Student: The target is a NIPSNAP family protein from Elizabethkingia: MVTEIIIYKLKENTEDIYWDAFIKKSLPAMKEWGINILNFGFSIENPLIFHLIRSFKSLEDRKRTLEEFYSSDEWRMGARTDIIESIESSKTTVFED

The starting nanobody, numbered sequentially along its chain, is: QVQLVETGGGLVQAGGSLRLSCAASGNIDSDAELGWYRQAPGKQRELVAAIDSKGKASYADSVQGRFTISRDNAKNAVYLQMNSLTPEDTAVYFCNAFKFDPYTGEILREYWGQGTQVTVSS

In silico complex, binder last:
């Protein structure tokens, strides 16, 4: 089992657009695709920092699942535009449980 | 240097058809997604259709069944066939090419055309 932590830095004044797209579109789509979401939210001290924590059965499962999800209609025609236009940068780490 | 050039826009009556074309002046990433966005006055730019390097197409609900995106990899070109047009389709249409990170969905590289006006009269 592996755990993924993503830390997003959002562009100035995009936190409401990002949150709306994440909650209404991204999160439901990830759940429909069987992606296990452990935690997510904004930093208390900096509202432009957002974390997303997901888990997968293995590194191979992670690769396959994310490639399928990010190429899907639910992502491409759903939250994608608002999400990608809101993100300034990200950092990702993956570790074994 | 890569430039995207749109052609095929213009004025058409409701119920009519137009075909937009977009060609790259150079090589773009072979795994890039090609797409069409549109922007009506006073509105945010929206994704209309996208097609990945394997030929998988996706469409906005508002155009599903009326528009068809296609690509010609040999010519580095993307096309949008627009049928059954309505005045709500009036916008500037931009073609684009995106290279995405497959694990995060982030844009690694992007190219945009200058846009072509489509006007649908009632």
């Amino acid at each position: 089992m592996v755990t993924e932590i993503i830390i997003y830095k959002l562009k100035e004044n995009t936190e409401d657009i990002y949150w709306d797209a994440f909650i209404k579109k991204s999160l439901p789509a990830m759940k429909e695709w069987g992606i296990n979401i452990l935690n997510f939210g904004f930093s208390i001290e900096n509202p432009l920092i957002f974390h997303l924590i997901r888990s997968f059965k293995s590194l191979e499962d992670r690769k396959r699942t994310l490639e399928e999800f990010y190429s899907s209609d639910e992502w491409r025609m759903g939250a994608r535009t608002d999400i990608i236009e809101s993100i300034e940068s990200s950092k990702t780490t993956v570790f074994e449980d | 240097q890569v430039q995207l050039v749109e052609t095929g826009g213009g004025l058409v009556q409701a119920g009519g058809s137009l075909r937009l074309s977009c060609a790259a002046s150079g090589n773009i990433d072979s795994d890039a997604e090609l797409g069409w966005y549109r922007q009506a006055p006073g509105k945010q730019r929206e994704l209309v259709a996208a097609i990945d390097s394997k030929g998988k197409a996706s469409y906005a609900d508002s155009v599903q069944g009326r528009f068809t995106i296609s690509r010609d990899n040999a010519k580095n070109a993307v096309y949008l066939q627009m049928n059954s047009l309505t005045p709500e389709d009036t916008a500037v249409y931009f073609c684009n090419a995106f290279k995405f990170d497959p694990y995060t969905g982030e844009i690694l590289r992007e190219y945009w055309g200058q846009g072509t006006q489509v006007t649908v009269s009632s």

Tutor: Every structure and binding outcome here is computed rather than measured.

Student: In the binder's CDR3, Y103 rests against the target's helical R62, K63 and L66, and E106 hydrogen-bonds to its strand residue S90. Is Y103F+E106D predicted to be the better binder?

Tutor: No, it is predicted to be comparable, so the starting sequence remains the working design. Both new residues keep those contacts, suggesting that neither the tyrosine hydroxyl nor the longer acid is essential.

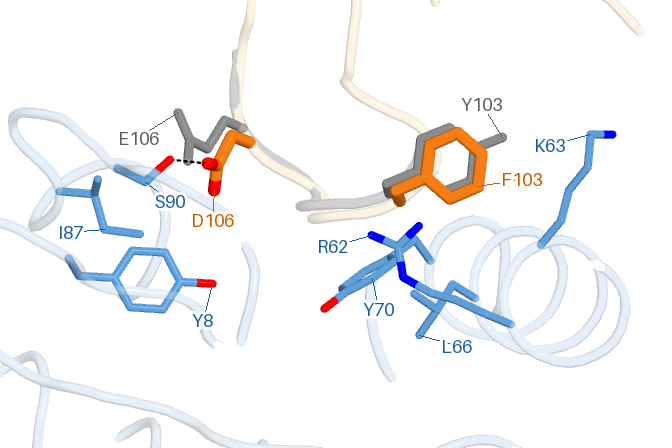
Y103F+E106D near the target's R62, K63, L66 and S90, with old side chains gray, new ones orange and target residues blue. In every panel, a dashed line is a polar contact in that particular model; the text follows the consensus of the predictions, so the two can differ.

Student: In CDR2, K56 hydrogen-bonds to the target's S71 and R76, despite sharing R76's charge. S58 bonds to the target's D73 and R76 and touches M77. What's the outcome of K56Q+S58R?

Tutor: A large predicted reduction, with no reliable binding position. Arginine may crowd the space serine fits and repel the target's R76, but K56Q could also contribute.

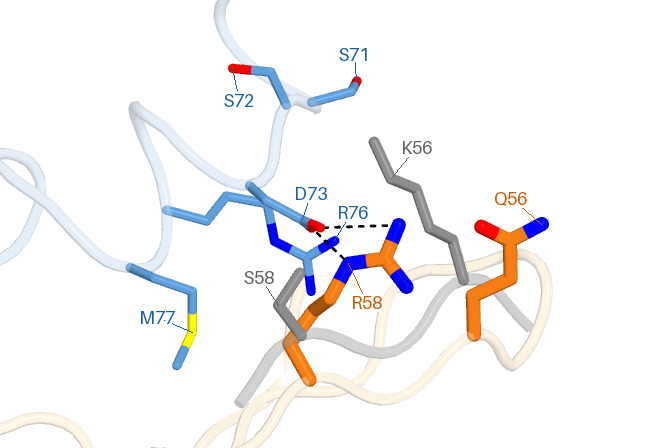
K56Q+S58R beside the target's S71, D73, R76 and M77.

Student: Suppose Y103F comes alone, changing the ring that lies on the target's R62, K63 and L66. What happens to binding?

Tutor: Predicted binding stays put. Phenylalanine keeps that packing and adds a backbone hydrogen bond to the target's R54. The hydroxyl again seems dispensable.

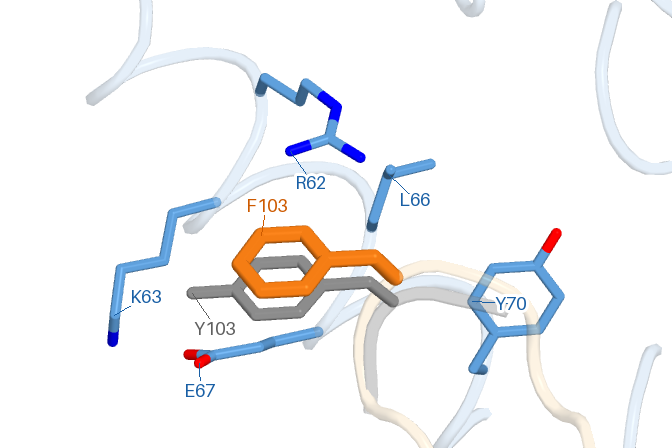
Y103F with the target's R62, K63 and L66.

Student: CDR2's Y59 grazes the target's M77. In CDR3, T104 brushes its Y8, Y70 and T92, and I107 leans on I84. Does Y59F+T104L+I107F retain, exceed or fall short of the working design's binding?

Tutor: It falls far short in the prediction, and the complex is too uncertain to read contacts from. The larger CDR3 side chains may not fit, though no single mutation can be blamed.

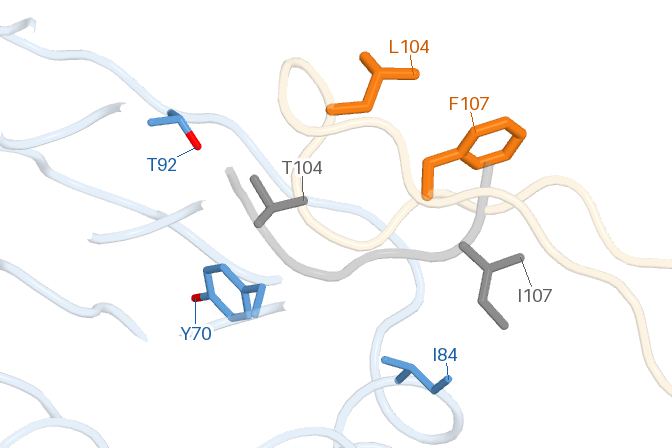
T104L and I107F near the target's Y70, I84 and T92, with the mutant laid onto the earlier pose.

Student: D52 in CDR2 only just reaches the target's R76. How does D52N affect recognition?

Tutor: Predicted recognition suffers. Asparagine makes the same faint contact and has nearly the same shape, so the likely loss is charge: aspartate can attract arginine without close packing.

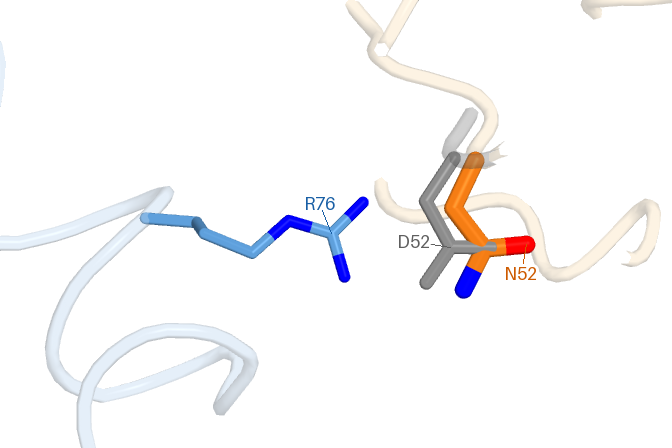
D52N beside the target's R76.

Student: Is D52N+Y103F predicted to bind better? It changes both the acid near the target's R76 and the ring on its R62, K63 and L66.

Tutor: No, it is predicted to be worse, though those contacts persist. Since Y103F alone is neutral, the missing charge probably explains this too.

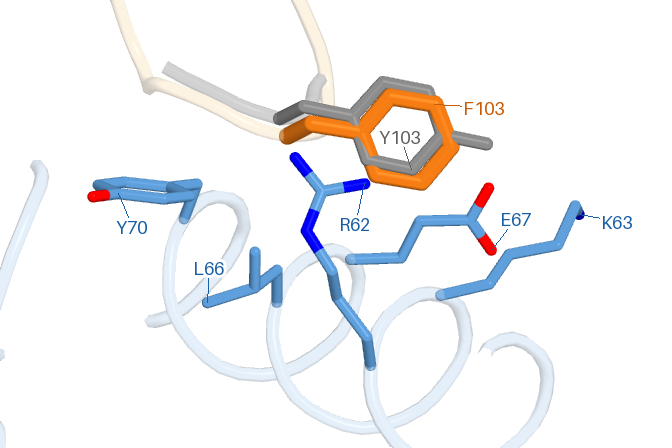
Y103F, from D52N+Y103F, with the target's R62, K63 and L66.

Student: In CDR3, F100 covers the target's R80 and I84, P102 skims L66, E67 and Y70, and Y103 lies on R62, K63 and L66. What's the outcome of F100D+P102W+Y103W?

Tutor: A predicted reduction. W102 meets the target's L66 and E67, and the binder's F98 picks up R80. However, D100 hardly reaches I84, W103 keeps only a backbone bond to R62, and the binder's E106 loses S90. Giving up established nonpolar packing plausibly outweighs the gains.

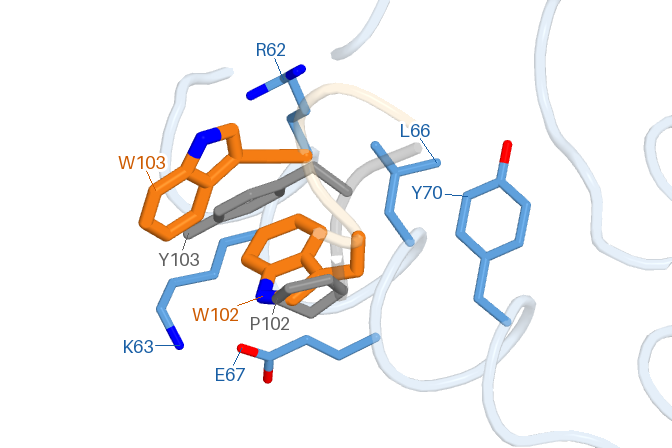
P102W and Y103W near the target's R62, K63, L66, E67 and Y70.

Student: What happens with P102I, replacing the proline that skims the target's L66, E67 and Y70?

Tutor: Predicted binding increases, and this becomes the working design. Isoleucine settles against the target's K63 and E67. Those charged residues have nonpolar stems, which isoleucine may cover better than proline does.

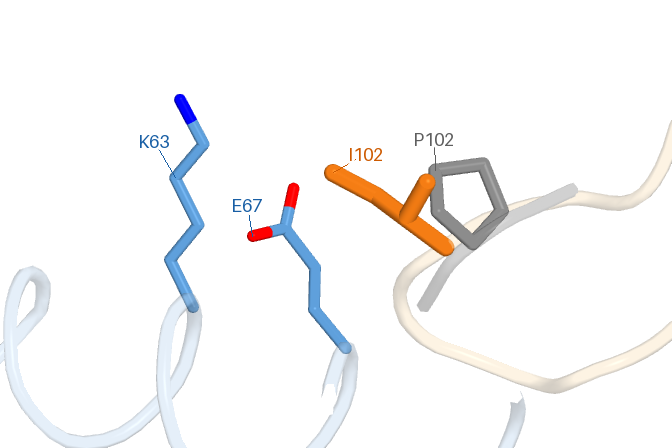
P102I with the target's K63 and E67.

Student: Also in CDR3, G105 barely meets the target's Y70, W75 and I84, while E110 has no lasting contact. Does G105Q+E110H retain, exceed or fall short of the working design?

Tutor: It far exceeds it in predicted binding, and both mutations carry forward. Q105 packs against the target's Y70 and W75 and hydrogen-bonds to W75, apparently filling space glycine leaves empty. The binder's D52 and K56 also sit closer to R76 and S71, respectively, although I102 loses E67. H110 has no steady partner, so Q105 is the likelier cause, but the two aren't separated.

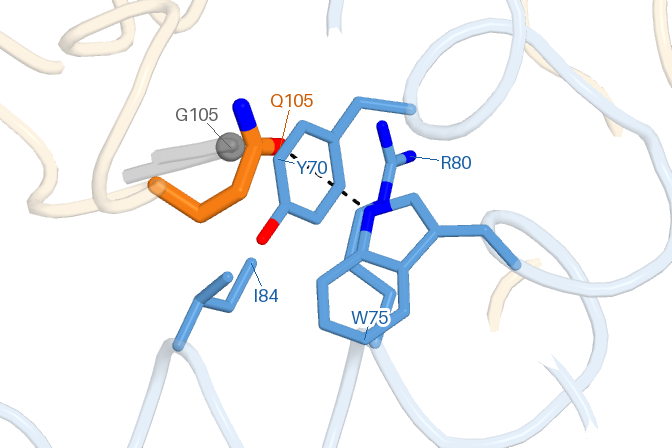
G105Q among the target's Y70, W75, R80 and I84.

Student: D52 now forms a salt bridge with the target's R76, and CDR2's A57 brushes D73 and R76. Y103 has its usual packing plus a backbone bond to the target's R54. How does D52W+A57Y+Y103N affect recognition?

Tutor: Predicted recognition suffers badly, and the binder shifts. W52 touches the target's R76 without the salt bridge, Y57 finds no stable partner, and N103 has just a backbone bond to R62. The binder's K56 also lets go of S71. Losing both the acid and the ring probably outweighs some new CDR3 packing.

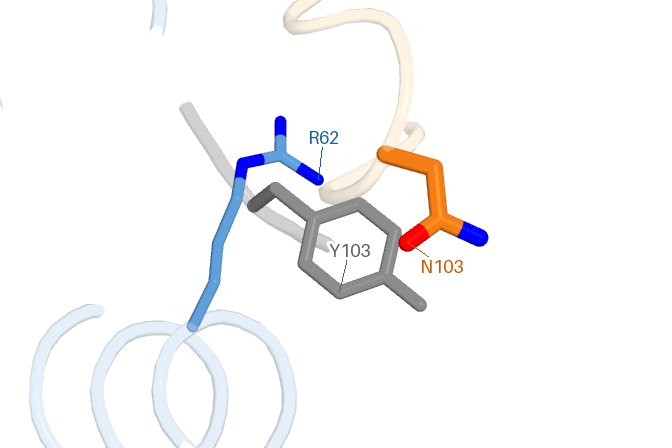
Y103N near the target's R62, with the old binder laid onto the new pose.

Student: Next to Y103 on that helix, T104 packs against the target's I6, Y8 and S90, bonding to the last two. Q105 holds its Y70 and W75. Is Y103W+T104F+Q105W predicted to be better?

Tutor: No, far worse. W103 adds the target's E67, and W105 spreads onto Y8, I87 and S90. But F104 keeps only a backbone bond to S90, the hydrogen bond to W75 goes, and the binder's D52 loses its salt bridge. Three bulky neighbors may disturb the fit despite touching more surface.

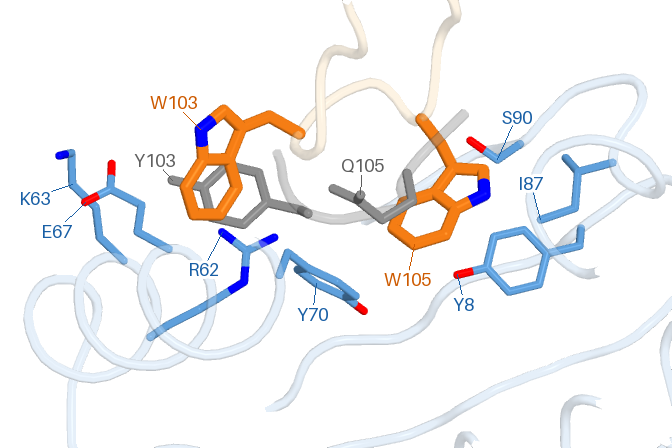
Y103W and Q105W near the target's Y8, R62, K63, Y70 and S90.

Student: CDR1's E33 makes salt bridges to the target's R76 and R80. Y103 still covers R62, K63 and L66, and Q105 holds Y70 and W75. What's the outcome of E33D+Y103S+Q105A?

Tutor: A large predicted reduction, with a shifted binder. D33 keeps both bridges, but S103 makes only a backbone bond to the target's R62, and A105 merely grazes its surroundings. The lost CDR3 packing seems the likeliest cause.

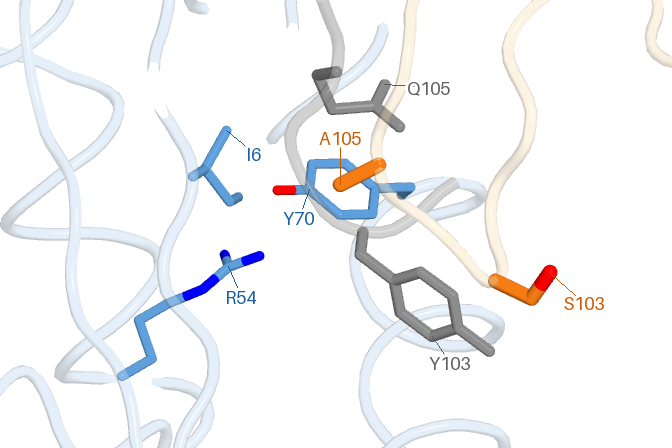
Y103S and Q105A near the target's I6, R54 and Y70, with the old binder laid onto the new pose.

Student: Y59 grazes the target's M77, CDR3's F98 rests on I84, and Y103 lies across R62, K63 and L66. What happens with Y59K+F98I+Y103L?

Tutor: Predicted binding drops sharply. K59 and I98 keep the old contacts, while L103 packs only against the target's L66, with a backbone bond to R62. The binder's T104 also slips off I6 and Y8. Leucine may be a poor substitute for a flat ring here, though it isn't tested alone.

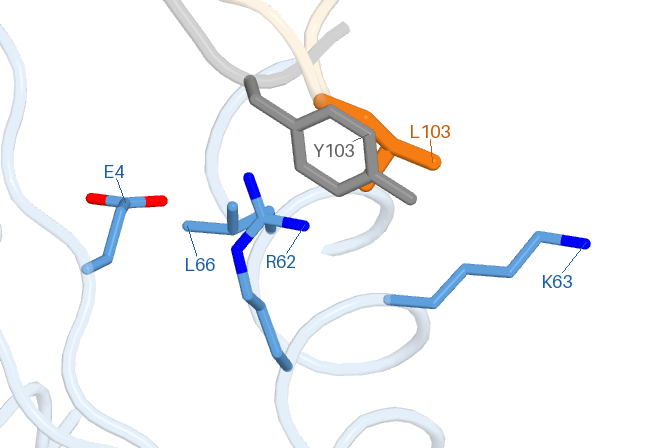
Y103L with the target's E4, R62, K63 and L66.

Student: E33 pairs with the target's R76 and R80, S58 nestles against D73, R76 and M77, and Q105 bonds to W75. Does E33Q+S58Y+Q105V retain, exceed or fall short of the working design?

Tutor: It is predicted to fall far short, with no dependable docking position. It removes a charge, enlarges a snug serine and drops a polar side chain, any of which might be costly.

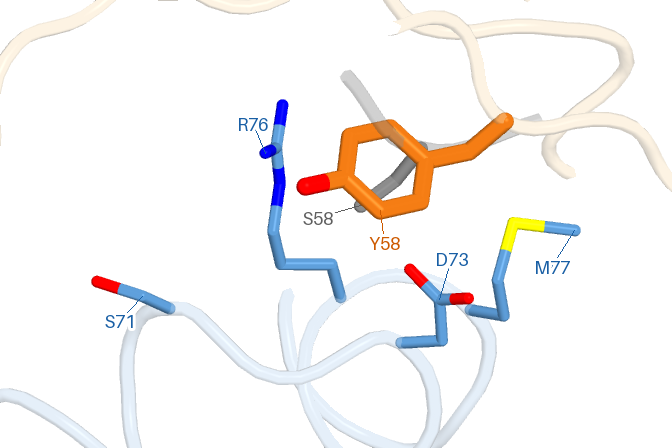
S58Y beside the target's S71, D73, R76 and M77.

Student: F98 rests on the target's I84, while E106 lies along I87 and S89 and hydrogen-bonds to S90. How does F98L+E106R affect recognition?

Tutor: Predicted recognition suffers. L98 scarcely reaches the target's I84, and R106 keeps the packing but loses the bonds to S90. The binder's K56 also loses a bond to S71. These losses could together account for the decline.

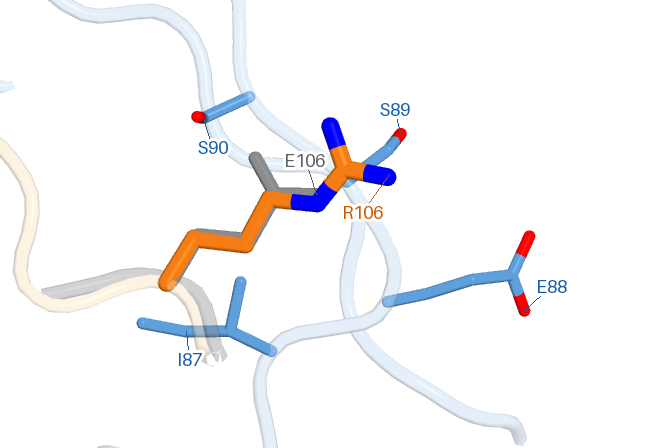
E106R near the target's I87, S89 and S90.

Student: Take those same residues, at the target's I84 and S90, along with CDR3's R109, which has no steady contact. Is F98L+E106R+R109G predicted to beat the working design?

Tutor: Yes, it is predicted to be better, and all three carry forward. L98 now packs against the target's R80 and I84, and R106 bonds to S90 through its backbone. The framework's Y37 gains packing and a hydrogen bond with T81, although the binder's K56 loses some contacts. R109G alone distinguishes this from the previous mutant, yet glycine has no steady partner. It may let the loop settle differently, or ease repulsion from the new R106.

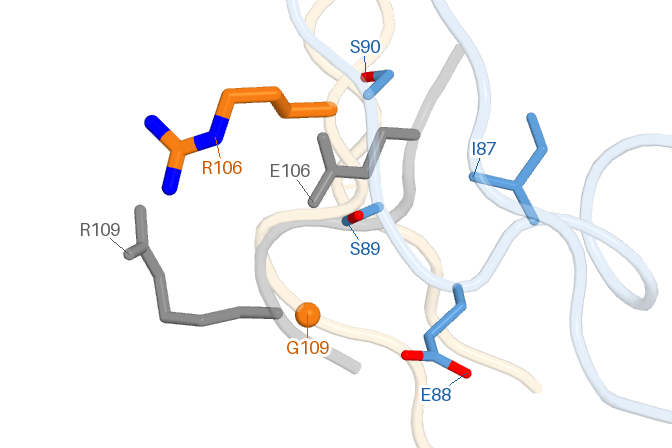
E106R and R109G, with the target's I87, S89 and S90.

Student: Y59 still grazes the target's M77, and I107 now sits against both I84 and I87. What's the outcome of Y59V+I107F?

Tutor: A large predicted reduction. V59 grazes the same residue, but F107 keeps only the target's I84, and the binder's Y37 loses its bond to T81. Both mutants containing I107F fare poorly, hinting that the ring fits badly, although both also change position 59.

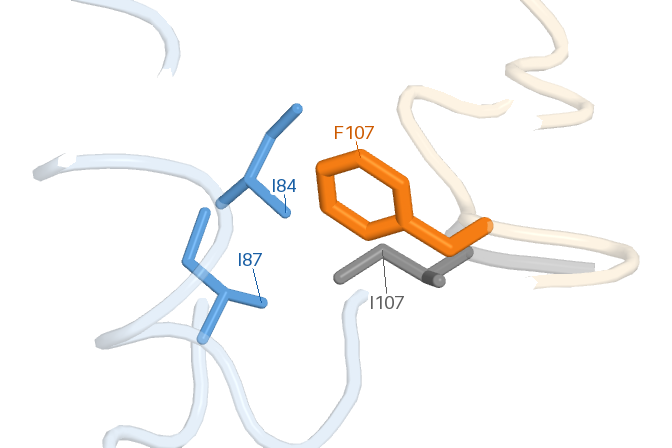
I107F with the target's I84 and I87.

Student: I102 now lies against the target's L66, E67 and Y70. What happens with I102W?

Tutor: Predicted binding decreases greatly. Tryptophan keeps those contacts and adds the target's K63, but across the interface the binder's D52 loses its packing and salt bridge with R76. Since isoleucine also beats proline, this spot seems to suit moderate bulk, with a large ring perhaps tilting the binder.

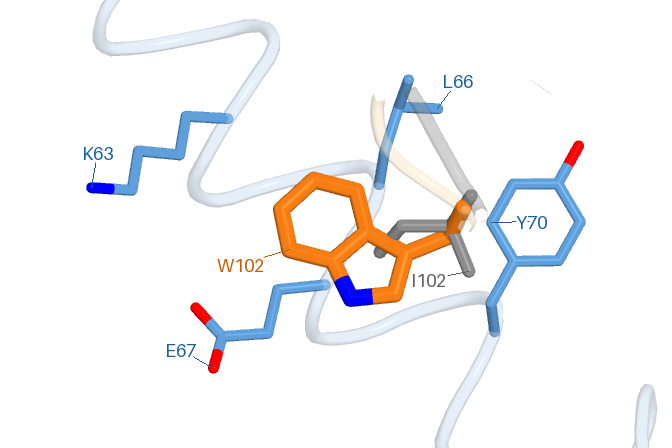
I102W against the target's K63, L66, E67 and Y70.

Student: F100 packs against the target's Y70 and I84, I102 covers L66, E67 and Y70, and R106's backbone bonds to S90. Does F100Y+I102V+R106H retain, exceed or fall short of the working design?

Tutor: It falls far short in the prediction. Y100 bonds to the target's W75 and trades Y70 for R80, V102 keeps only Y70, and H106 touches S89 without the S90 bond. Thinner helix coverage and that lost bond may both matter.

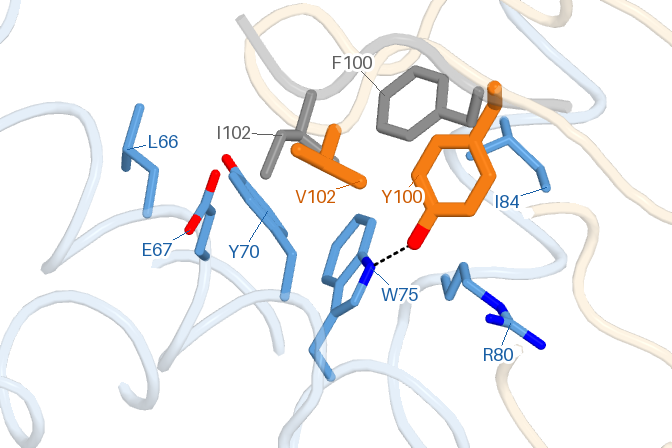
F100Y and I102V near the target's L66, E67, Y70, W75, R80 and I84.

Student: Which design comes out best overall?

Tutor: The one carrying F98L+P102I+G105Q+E106R+R109G+E110H. It is predicted to bind far better than the start, with a confidently modeled interface: QVQLVETGGGLVQAGGSLRLSCAASGNIDSDAELGWYRQAPGKQRELVAAIDSKGKASYADSVQGRFTISRDNAKNAVYLQMNSLTPEDTAVYFCNALKFDIYTQRILGHYWGQGTQVTVSS

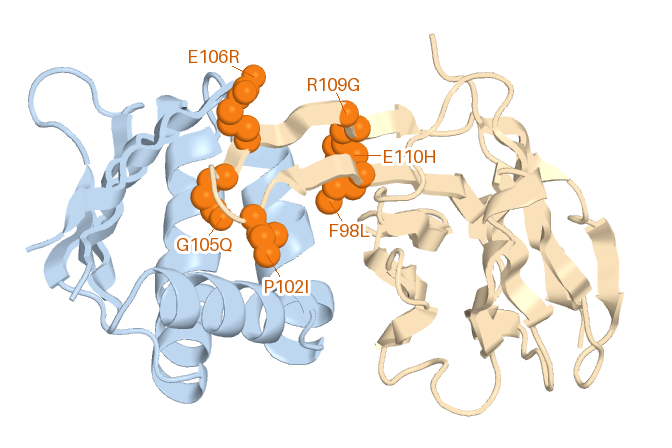
The final complex, target pale blue and binder pale orange, with side chains that differ from the start as orange spheres.

Student: So what does this target want from a binder?

Tutor: The predictions favor acids at binder positions 33 and 52, facing the target's R76 and R80, with the clearest evidence for D52. Nearby, they favor keeping the small S58 at the target's D73 and K56 at S71, while the framework's L47 and Y37 meet M77 and T81.

In CDR3, they favor nonpolar side chains at 98, 100 and 107 around the target's I84, isoleucine at 102 on L66, E67 and Y70, and tyrosine or phenylalanine at 103 by K63. Glutamine suits 105, where it ends up bonding to the target's Y8 and Y70, and the backbone of binder residues 104 to 106 bonds to S90. Glycine at 109 helps alongside L98 and R106 without a contact of its own.

The predictions disfavor neutralizing the binder's D52 or putting tryptophan at 102. Less certainly, since these changes come in combinations, they disfavor enlarging 58, 104 or 107 and removing the ring at 103. Extra bulk appears useful only when the rest of the interface keeps its fit.